Our target is a winged helix-turn-helix transcriptional regulator from Sphingomonas, or possibly one domain of it.

The target sequence is: MILRDAALGIARFDDFRRSLGIAPNILTRRLAALVRDGLLQKRRYSERPPRDEYQLTAAGRDYIPVLQAIAAWGRTHHGEGKLSTLIDSETGRVVDPVVVDRATGRPLSEMALRYERAED

We start from this 83-residue minibinder: SPNEDFLASEPGRALERHFRGPYREIMAARRSGRLSDEEADHRLRVAWLLAIEAIEMLFPDYRGPFAALGDDDFEALVRRLER

In silico complex, binder last:
């Protein structure tokens, strides 16, 4: 996964390619799509020769918890095979994330919620 | 083809299910004029990629098949959903 690998510090094309086992043309297009959408940015790290790497933007970093919430749901309810675990690197503890309301810190699953459709 | 067989399997069906929501939102924005045709195409391609990333989390033994999906597979899915 490109975004997860980027969160783990993978930044260079060949490192993504080796980690993902992905054909170069497919990887090029996926990276370009993520840069164009603003989830990754290219950053020059060498001028001679010119070399770039791909780094998460603030929007890209904010998507990582969304992916981790999906993984947490899958570990309990749906996923197949050996699902990855999220580890706190300072304590070594397994992390089990939950989605909360930013203002109150309450888990969404504990709130009475309704949706309002966006009007055109 | 191997990609068609994969997309018919449970991981492939899960991918389509997760893509349907974003697909509908983006196409509604296109129909209303909030997005141009080119902007909608770009957002659909990113939404599909993000769905791949999310569903691979649930099916880690299928990383190879997910990595093999290309533009032709995306375009075939979008054509089917336009029905």
């Amino acid at each position: 996964m490109i975004l997860r690998d980027a969160a783990l510090g993978i930044a260079r094309f060949d490192d993504f390619r080796r980690s993902l086992g992905i054909a170069p043309n497919i990887l090029t297009r996926r990276l370009a799509a993520l840069v164009r959408d603003g989830l990754l940015q290219k950053r020059r790290y060498s001028e001679r020769p010119p070399r770039d790497e791909y780094q998460l933007t603030a929007a890209g970093r904010d998507y990582i918890p969304v992916l981790q919430a999906i993984a947490a749901w899958g570990r309990t309810h749906h996923g197949e095979g050996k699902l990855s675990t999220l580890i706190d690197s300072e304590t070594g503890r397994v992390v089990d994330p939950v989605v909360v309301d930013r203002a109150t810190g309450r888990p969404l699953s504990e709130m009475a919620l309704r949706y309002e459709r966006a009007e055109d | 083809s191997p990609n068609e067989d994969f997309l018919a399997s449970e991981p492939g069906r899960a991918l389509e299910r997760h893509f349907r929501g974003p697909y509908r939102e983006i196409m509604a924005a296109r129909r209303s004029g909030r997005l141009s045709d080119e902007e909608a195409d770009h957002r659909l391609r990113v939404a599909w990629l993000l769905a791949i990333e999310a569903i691979e989390m649930l099916f880690p033994d299928y990383r190879g098949p997910f990595a093999a999906l290309g533009d032709d597979d995306f375009e075939a899915l979008v054509r089917r959903l336009e029905r």

The site is mostly helical. It takes in the target's N-terminus, the stretch from Ile22 to Leu39, a helix carrying Tyr63, Ile70 and Trp73, and a loop from His78 to Leu83. The binder lays its third helix across this surface, with further contacts from the segments on either side.

All structures and binding effects here are computed, and it would take experiments to confirm them. Each round is compared with the reference, meaning the best design so far.

## Round 1: Leu50 and Glu56

We begin with isoleucine in place of the binder's Leu50 and methionine in place of its Glu56. The leucine rests against the target's Leu39 and Tyr63, and the glutamate against its Met1.

The pair underperforms badly in silico and is dropped. No reliable binding arrangement emerges, so we have no new contacts to inspect. Isoleucine branches closer to the backbone and may fit poorly, while methionine removes a charge near the target's N-terminus. Either could be responsible.

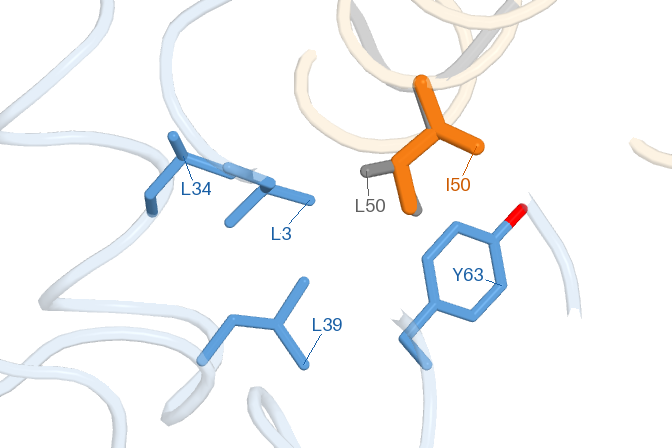
Isoleucine in place of binder Leu50, near target Leu3, Leu34, Leu39 and Tyr63, with the old side chain gray, the new one orange and the target's residues blue. Each close-up shows one of several predicted models, with close polar atoms joined by dashes; the text goes by what most predictions agree on, which may be fewer bonds.

## Round 2: Glu53

Next comes leucine in place of Glu53, in the binder's third helix. This glutamate touches the target's Met1 and Ile2 and hydrogen-bonds to the backbone of Ile2 and Leu3.

Predicted affinity is far lower, and the binder finds no dependable placement. Backbone NH groups at the start of a helix lack partners within that helix, so the carboxylate probably caps them. Leucine cannot do that, and we keep the glutamate.

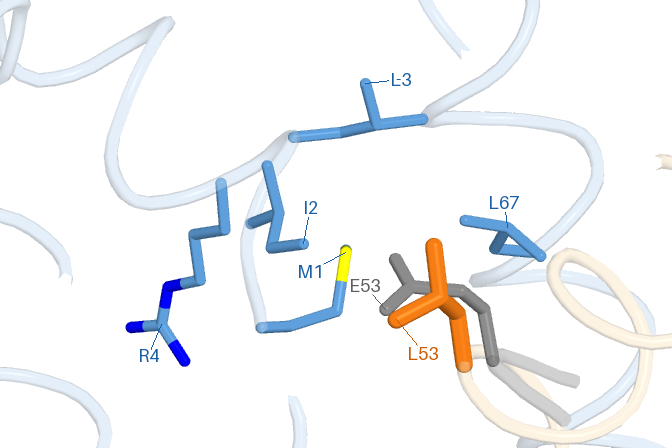
Leucine in place of binder Glu53, with target Met1, Ile2, Leu3, Arg4 and Leu67.

## Round 3: Arg34 and Glu38

Here the binder takes glutamine in place of Arg34, in a loop, and arginine in place of Glu38, in the third helix. The original residues form salt bridges with the target's Asp120 and Arg36, respectively.

This combination is expected to reduce affinity, and the reference stands. Neither new residue holds a steady contact. The binder's His42 also stops packing against target Asp37, although its Met57 picks up target Arg4. The lost charge pairs are the likely cost, but we cannot apportion it between them.

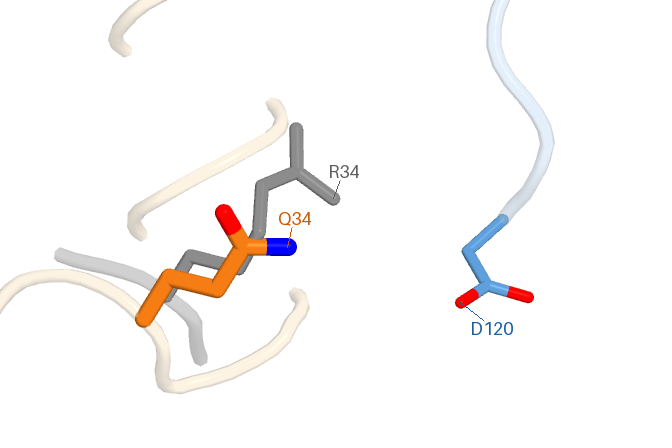
Glutamine in place of binder Arg34, with target Asp120.

## Round 4: Glu53

Now we try valine in place of the binder's Glu53, the residue bonded to the backbone of target Ile2 and Leu3.

The variant scores far below the reference and is set aside, with its position on the target unresolved. Like leucine, valine has no side-chain hydrogen-bond acceptor. Two differently sized hydrocarbons giving the same result suggests that the missing carboxylate matters more than shape.

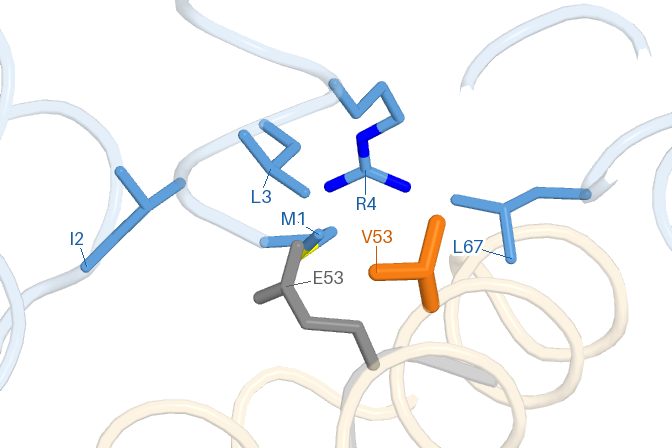
Valine in place of binder Glu53, with target Met1, Ile2, Leu3, Arg4 and Leu67.

## Round 5: Leu69

This round puts arginine in place of Leu69, a binder loop residue whose backbone hydrogen-bonds to the target's Arg30.

The change is predicted to be strongly deleterious, and no trustworthy complex appears. Arginine has the same backbone, so that bond alone does not explain the result. Perhaps the leucine holds the loop in shape, or the added charge is repelled by target Arg29 and Arg30. Leucine stays.

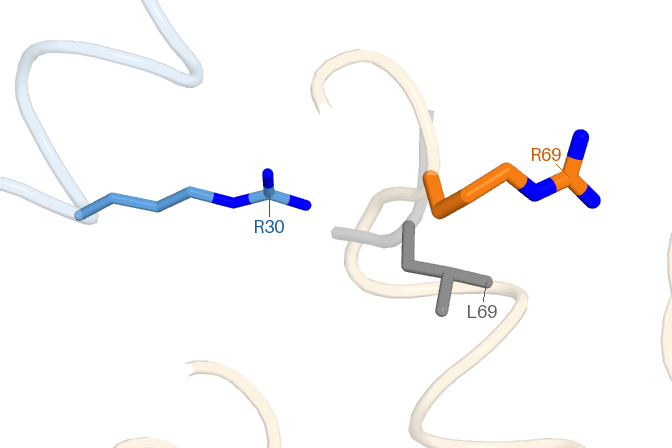
Arginine in place of binder Leu69, with target Arg30.

## Round 6: Phe66

In the binder's fourth helix we put leucine in place of Phe66, which meets the target through a backbone hydrogen bond to Arg30.

The variant outperforms the reference in silico and replaces it. Leu66 keeps the bond and packs against target Met1. The binder's Ile52 also reaches Met1 as its Met57 lets go. Binder Glu53 trades packing on target Ile2 for Leu3 and adds a bond to the backbone of Arg4. The smaller side chain may let the target's N-terminus settle more comfortably.

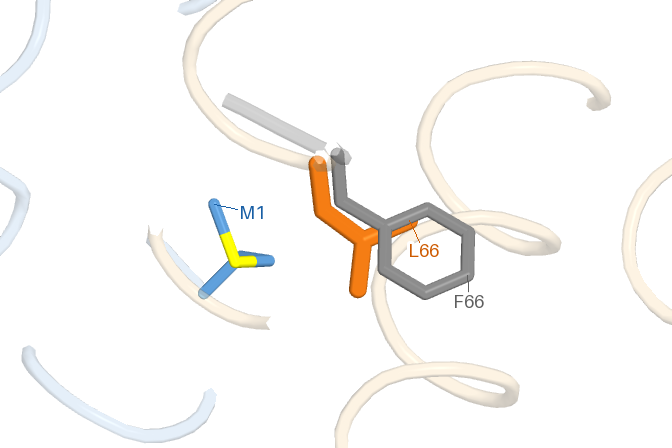
Leucine in place of binder Phe66, with target Met1.

## Round 7: Glu56 and Leu66

The binder now gets aspartate in place of Glu56 and phenylalanine in place of Leu66. Both old residues touch target Met1. Glu56 also bonds to that residue's backbone and pairs with target Arg4, while Leu66 has its backbone bond to target Arg30.

Together the changes are predicted to be neutral, so the reference is retained. Asp56 keeps the packing and salt bridge but lacks the hydrogen bond. Phe66 makes the same contacts as leucine, and binder Glu53 regains target Ile2. Both changes may be mild, or their effects may cancel.

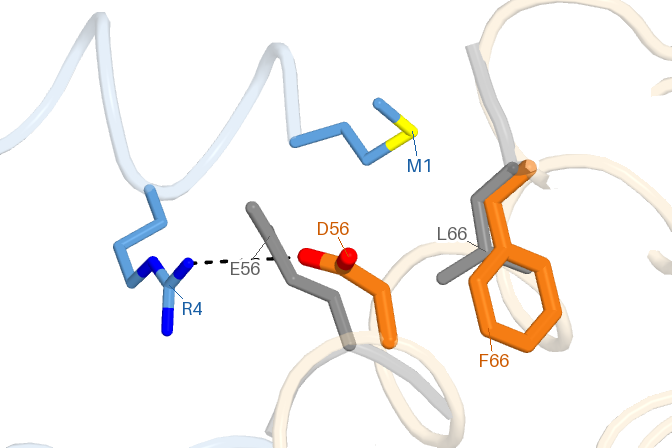
Aspartate in place of binder Glu56 and phenylalanine in place of binder Leu66, with target Met1 and Arg4.

## Round 8: Glu56 and Arg63

Consider lysine in place of the binder's Glu56, with tyrosine in place of its Arg63. Glu56 engages target Met1 and Arg4. Arg63, in the fourth helix, sits near the like charge of target Arg4, but forms a salt bridge with Asp5 and hydrogen bonds with Ser19.

Predicted affinity is much lower, with no credible docking, and we discard the pair. Lysine would face Arg4 with a positive charge, and tyrosine cannot form the salt bridge to Asp5. Either disruption might be enough.

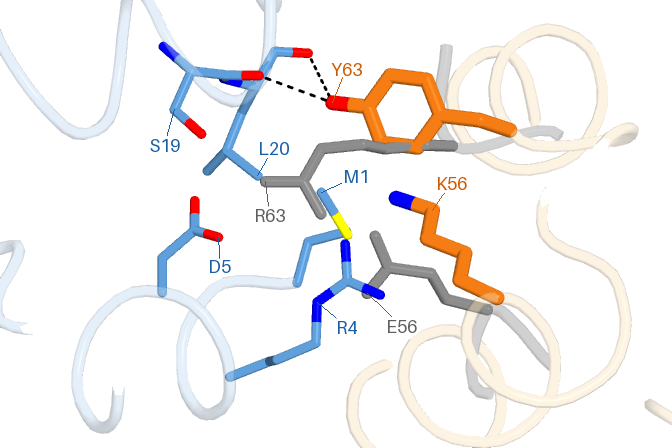
Tyrosine in place of binder Arg63 and lysine in place of binder Glu56, with target Met1, Arg4, Asp5, Ser19 and Leu20.

## Round 9: Leu66

We turn to glutamine in place of the binder's Leu66, which lies against target Met1 and bonds through its backbone to target Arg30.

This scores well below the reference, and the complex is too uncertain to read. Leucine and phenylalanine are both accommodated here, so the position appears to need a hydrophobic side chain, whether to cover Met1 or to support the binder's fold. We keep leucine.

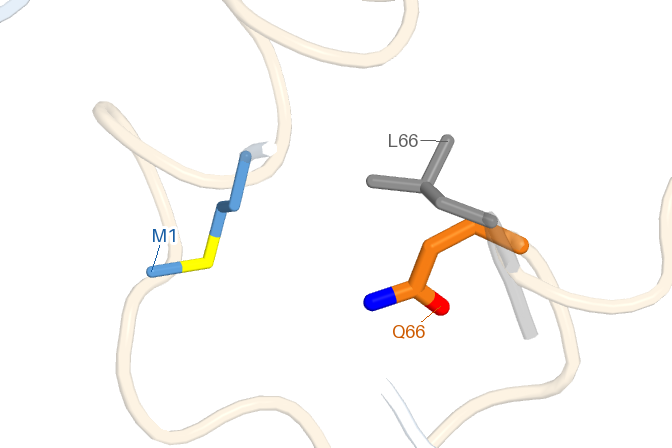
Glutamine in place of binder Leu66, with target Met1.

## Round 10: Glu56 and Glu82

This round combines aspartate in place of the binder's Glu56, the partner of target Met1 and Arg4, with alanine in place of its Glu82. That fifth-helix residue has no lasting contact with the target.

The pair is expected to enhance affinity and becomes the reference. Asp56 packs against Met1 and bonds to its backbone, though the Arg4 salt bridge is absent in this model. Ala82 stays clear of the target. Binder Arg63 gains Met1 and loses its bonds to target Ser19, while binder Ile52 eases away from Met1. These contacts offer no clear explanation, and neither change is tested alone.

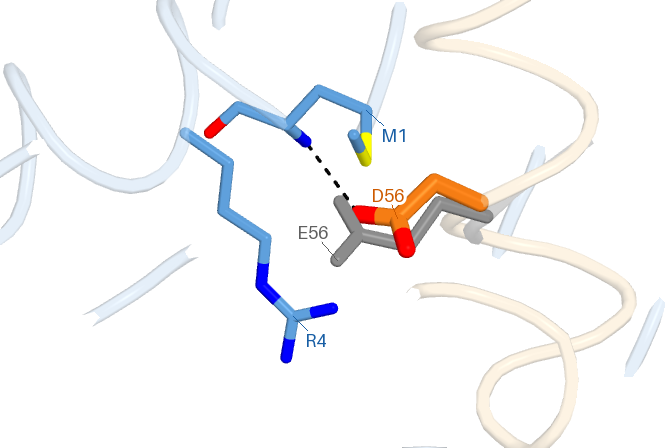
Aspartate in place of binder Glu56, with target Met1 and Arg4.

## Round 11: His18

Over in the binder's second helix, we put arginine in place of His18, which makes no consistent contact with the target.

Predicted affinity is higher, and we carry the arginine forward. It only grazes target Ile70, while the binder's Asp71 adds packing against target Arg29. So little direct contact hardly accounts for the gain, which may be indirect.

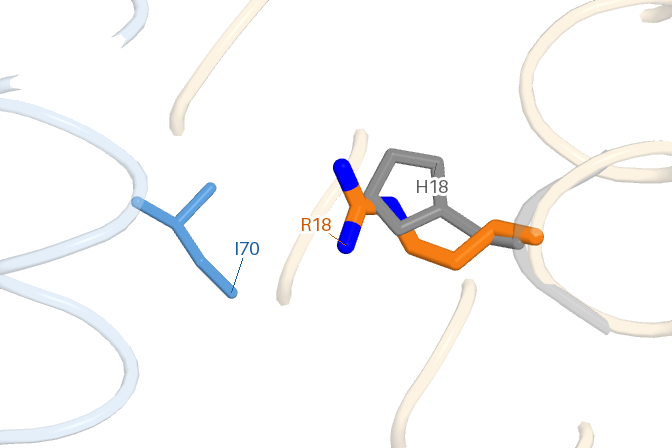
Arginine in place of binder His18, with target Ile70.

## Round 12: Met57

Next is tryptophan in place of Met57, in the binder's third helix, where it nestles against the target's Arg4, Leu67 and Ala71.

The variant underperforms by a wide margin in silico, so methionine remains. Trp57 keeps those partners and adds target Gln68 and a backbone bond with Ser84. But binder Leu58 loses target Trp73 and its backbone bond with Glu80, and binder Phe59 loses Glu80 too. The bulky ring probably pries its neighbors away, showing how one residue can gain contacts at the interface's expense.

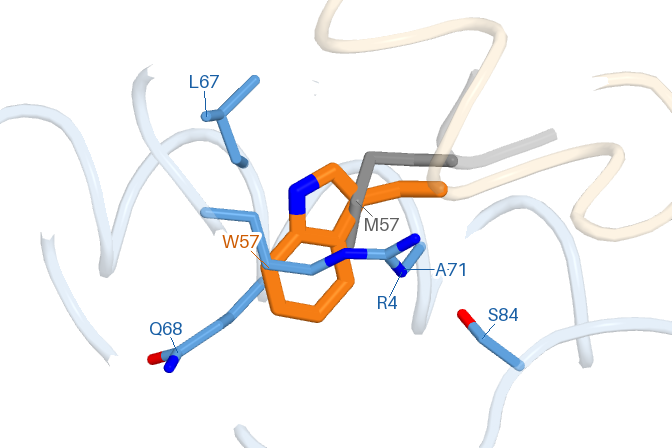
Tryptophan in place of binder Met57, with target Arg4, Leu67, Gln68, Ala71 and Ser84.

## Round 13: Leu50 and Ala68

We now pair glutamine in place of the binder's Leu50 with leucine in place of its Ala68. Leu50 leans on target Tyr63, while Ala68 just brushes target Ile26.

The combination is predicted to be highly deleterious and is not kept. It yields no convincing bound structure. Glutamine may be too polar for the patch around Tyr63, or leucine too large for the alanine's space. Both variants altering Leu50 fare poorly, but each carries a second change.

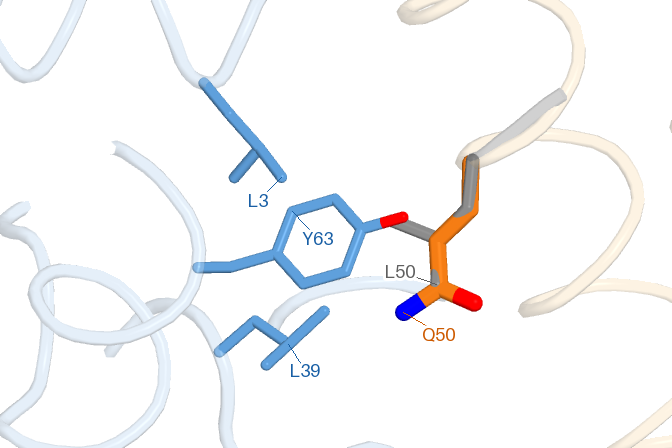
Glutamine in place of binder Leu50, with the variant overlaid on the earlier design's pose, beside target Leu3, Leu39 and Tyr63.

## Round 14: His42 and Pro60

Here we have arginine in place of the binder's His42 and leucine in place of its Pro60. The histidine packs against target Arg36 and Asp37, hydrogen-bonding to the latter. The proline, in the loop after the third helix, touches target Leu83.

The result scores far below the reference, which we keep. Leu60 spreads over target Lys82, Leu83 and Ser84, adding a backbone bond with Lys82. Arg42, however, loses Asp37 and sits against the like-charged Arg36. Despite some new packing elsewhere, binder Glu38 loses its salt bridge to Arg36, and binder Leu58 leaves target Ile70 and Trp73. Repulsion, a reshaped loop, or both could be at work.

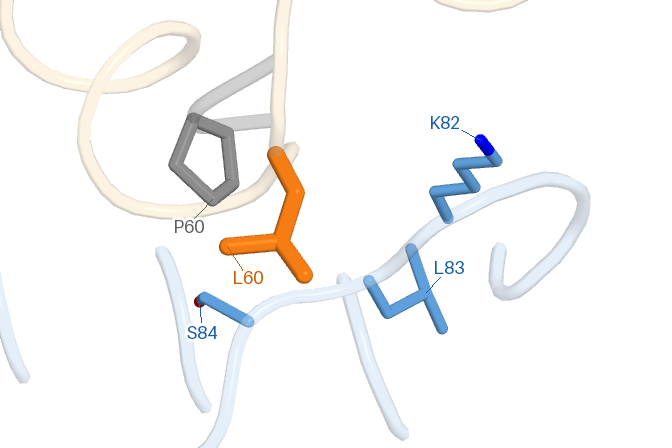
Leucine in place of binder Pro60, with the old binder overlaid on the new pose, beside target Lys82, Leu83 and Ser84.

## Round 15: Glu53

This time it is methionine in place of the binder's Glu53, which now touches target Met1, Leu3 and Leu67 and bonds to the backbone of Ile2 and Leu3.

The change is expected to reduce affinity sharply and is rejected. Again the binder has no well-defined placement. Methionine roughly matches glutamate's length and flexibility, which strengthens the inference that the carboxylate is what counts.

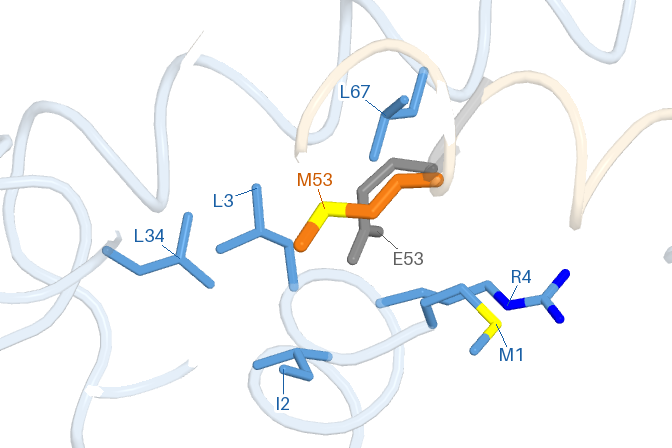
Methionine in place of binder Glu53, with the variant overlaid on the earlier design's pose, beside target Met1, Ile2, Leu3, Arg4, Leu34 and Leu67.

## Round 16: Ile52

We put leucine in place of Ile52, a residue in the binder's third helix that only skims target Met1 and Arg30.

Predicted affinity is essentially unchanged, and isoleucine stays. Leucine makes the same glancing contacts, while binder Arg63 stops packing against Met1. Such a lightly engaged position apparently accepts either isomer.

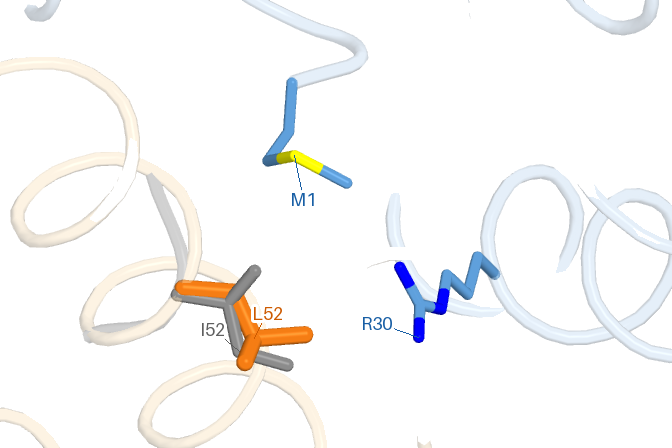
Leucine in place of binder Ile52, with target Met1 and Arg30.

## The resulting design

The best design comes from round 11 and carries Arg18, Asp56, Leu66 and Ala82. It far outperforms the starting binder in silico, and its interface is predicted with confidence.

Its sequence is: SPNEDFLASEPGRALERRFRGPYREIMAARRSGRLSDEEADHRLRVAWLLAIEAIDMLFPDYRGPLAALGDDDFEALVRRLAR

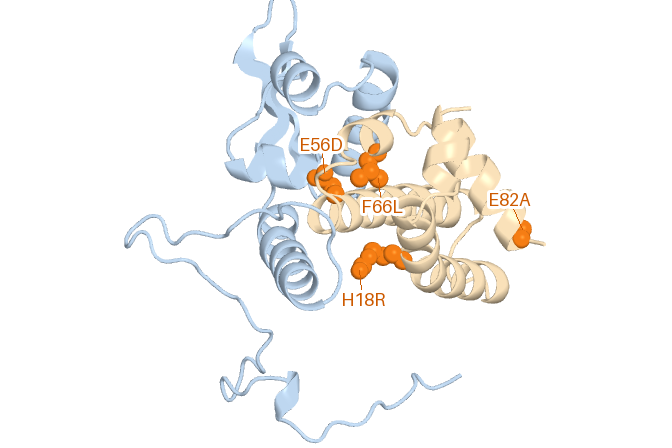
The whole final complex, with the target pale blue, the binder pale orange and the side chains that differ from the start as orange spheres.

So what does this target want? Most clearly, the predictions favor glutamate at binder position 53, bonded to the backbone at the start of the target's first helix. Around it they favor an acid at binder position 56, which pairs with target Arg4 in the final model, and a hydrophobic residue at 66, preferably leucine, against target Met1.

The models also favor keeping the binder's hydrophobic face: Leu50 on target Tyr63, the flexible Met57 on Leu67 and Ala71, and Leu58 on Ile70 and Trp73. At the edges, binder Glu38, His42, Arg63 and Asp71 complement target Arg36, Asp37, Asp5 and Arg29, respectively, though none is tested alone. Binder Arg18 is favored for reasons that remain unclear.

The predictions argue against hydrophobic replacements for binder Glu53, tryptophan at 57, glutamine at 66 and arginine at 69. More tentatively, since most of that evidence comes from paired changes, they disfavor new positive charges facing the target's Arg4, Arg30 or Arg36.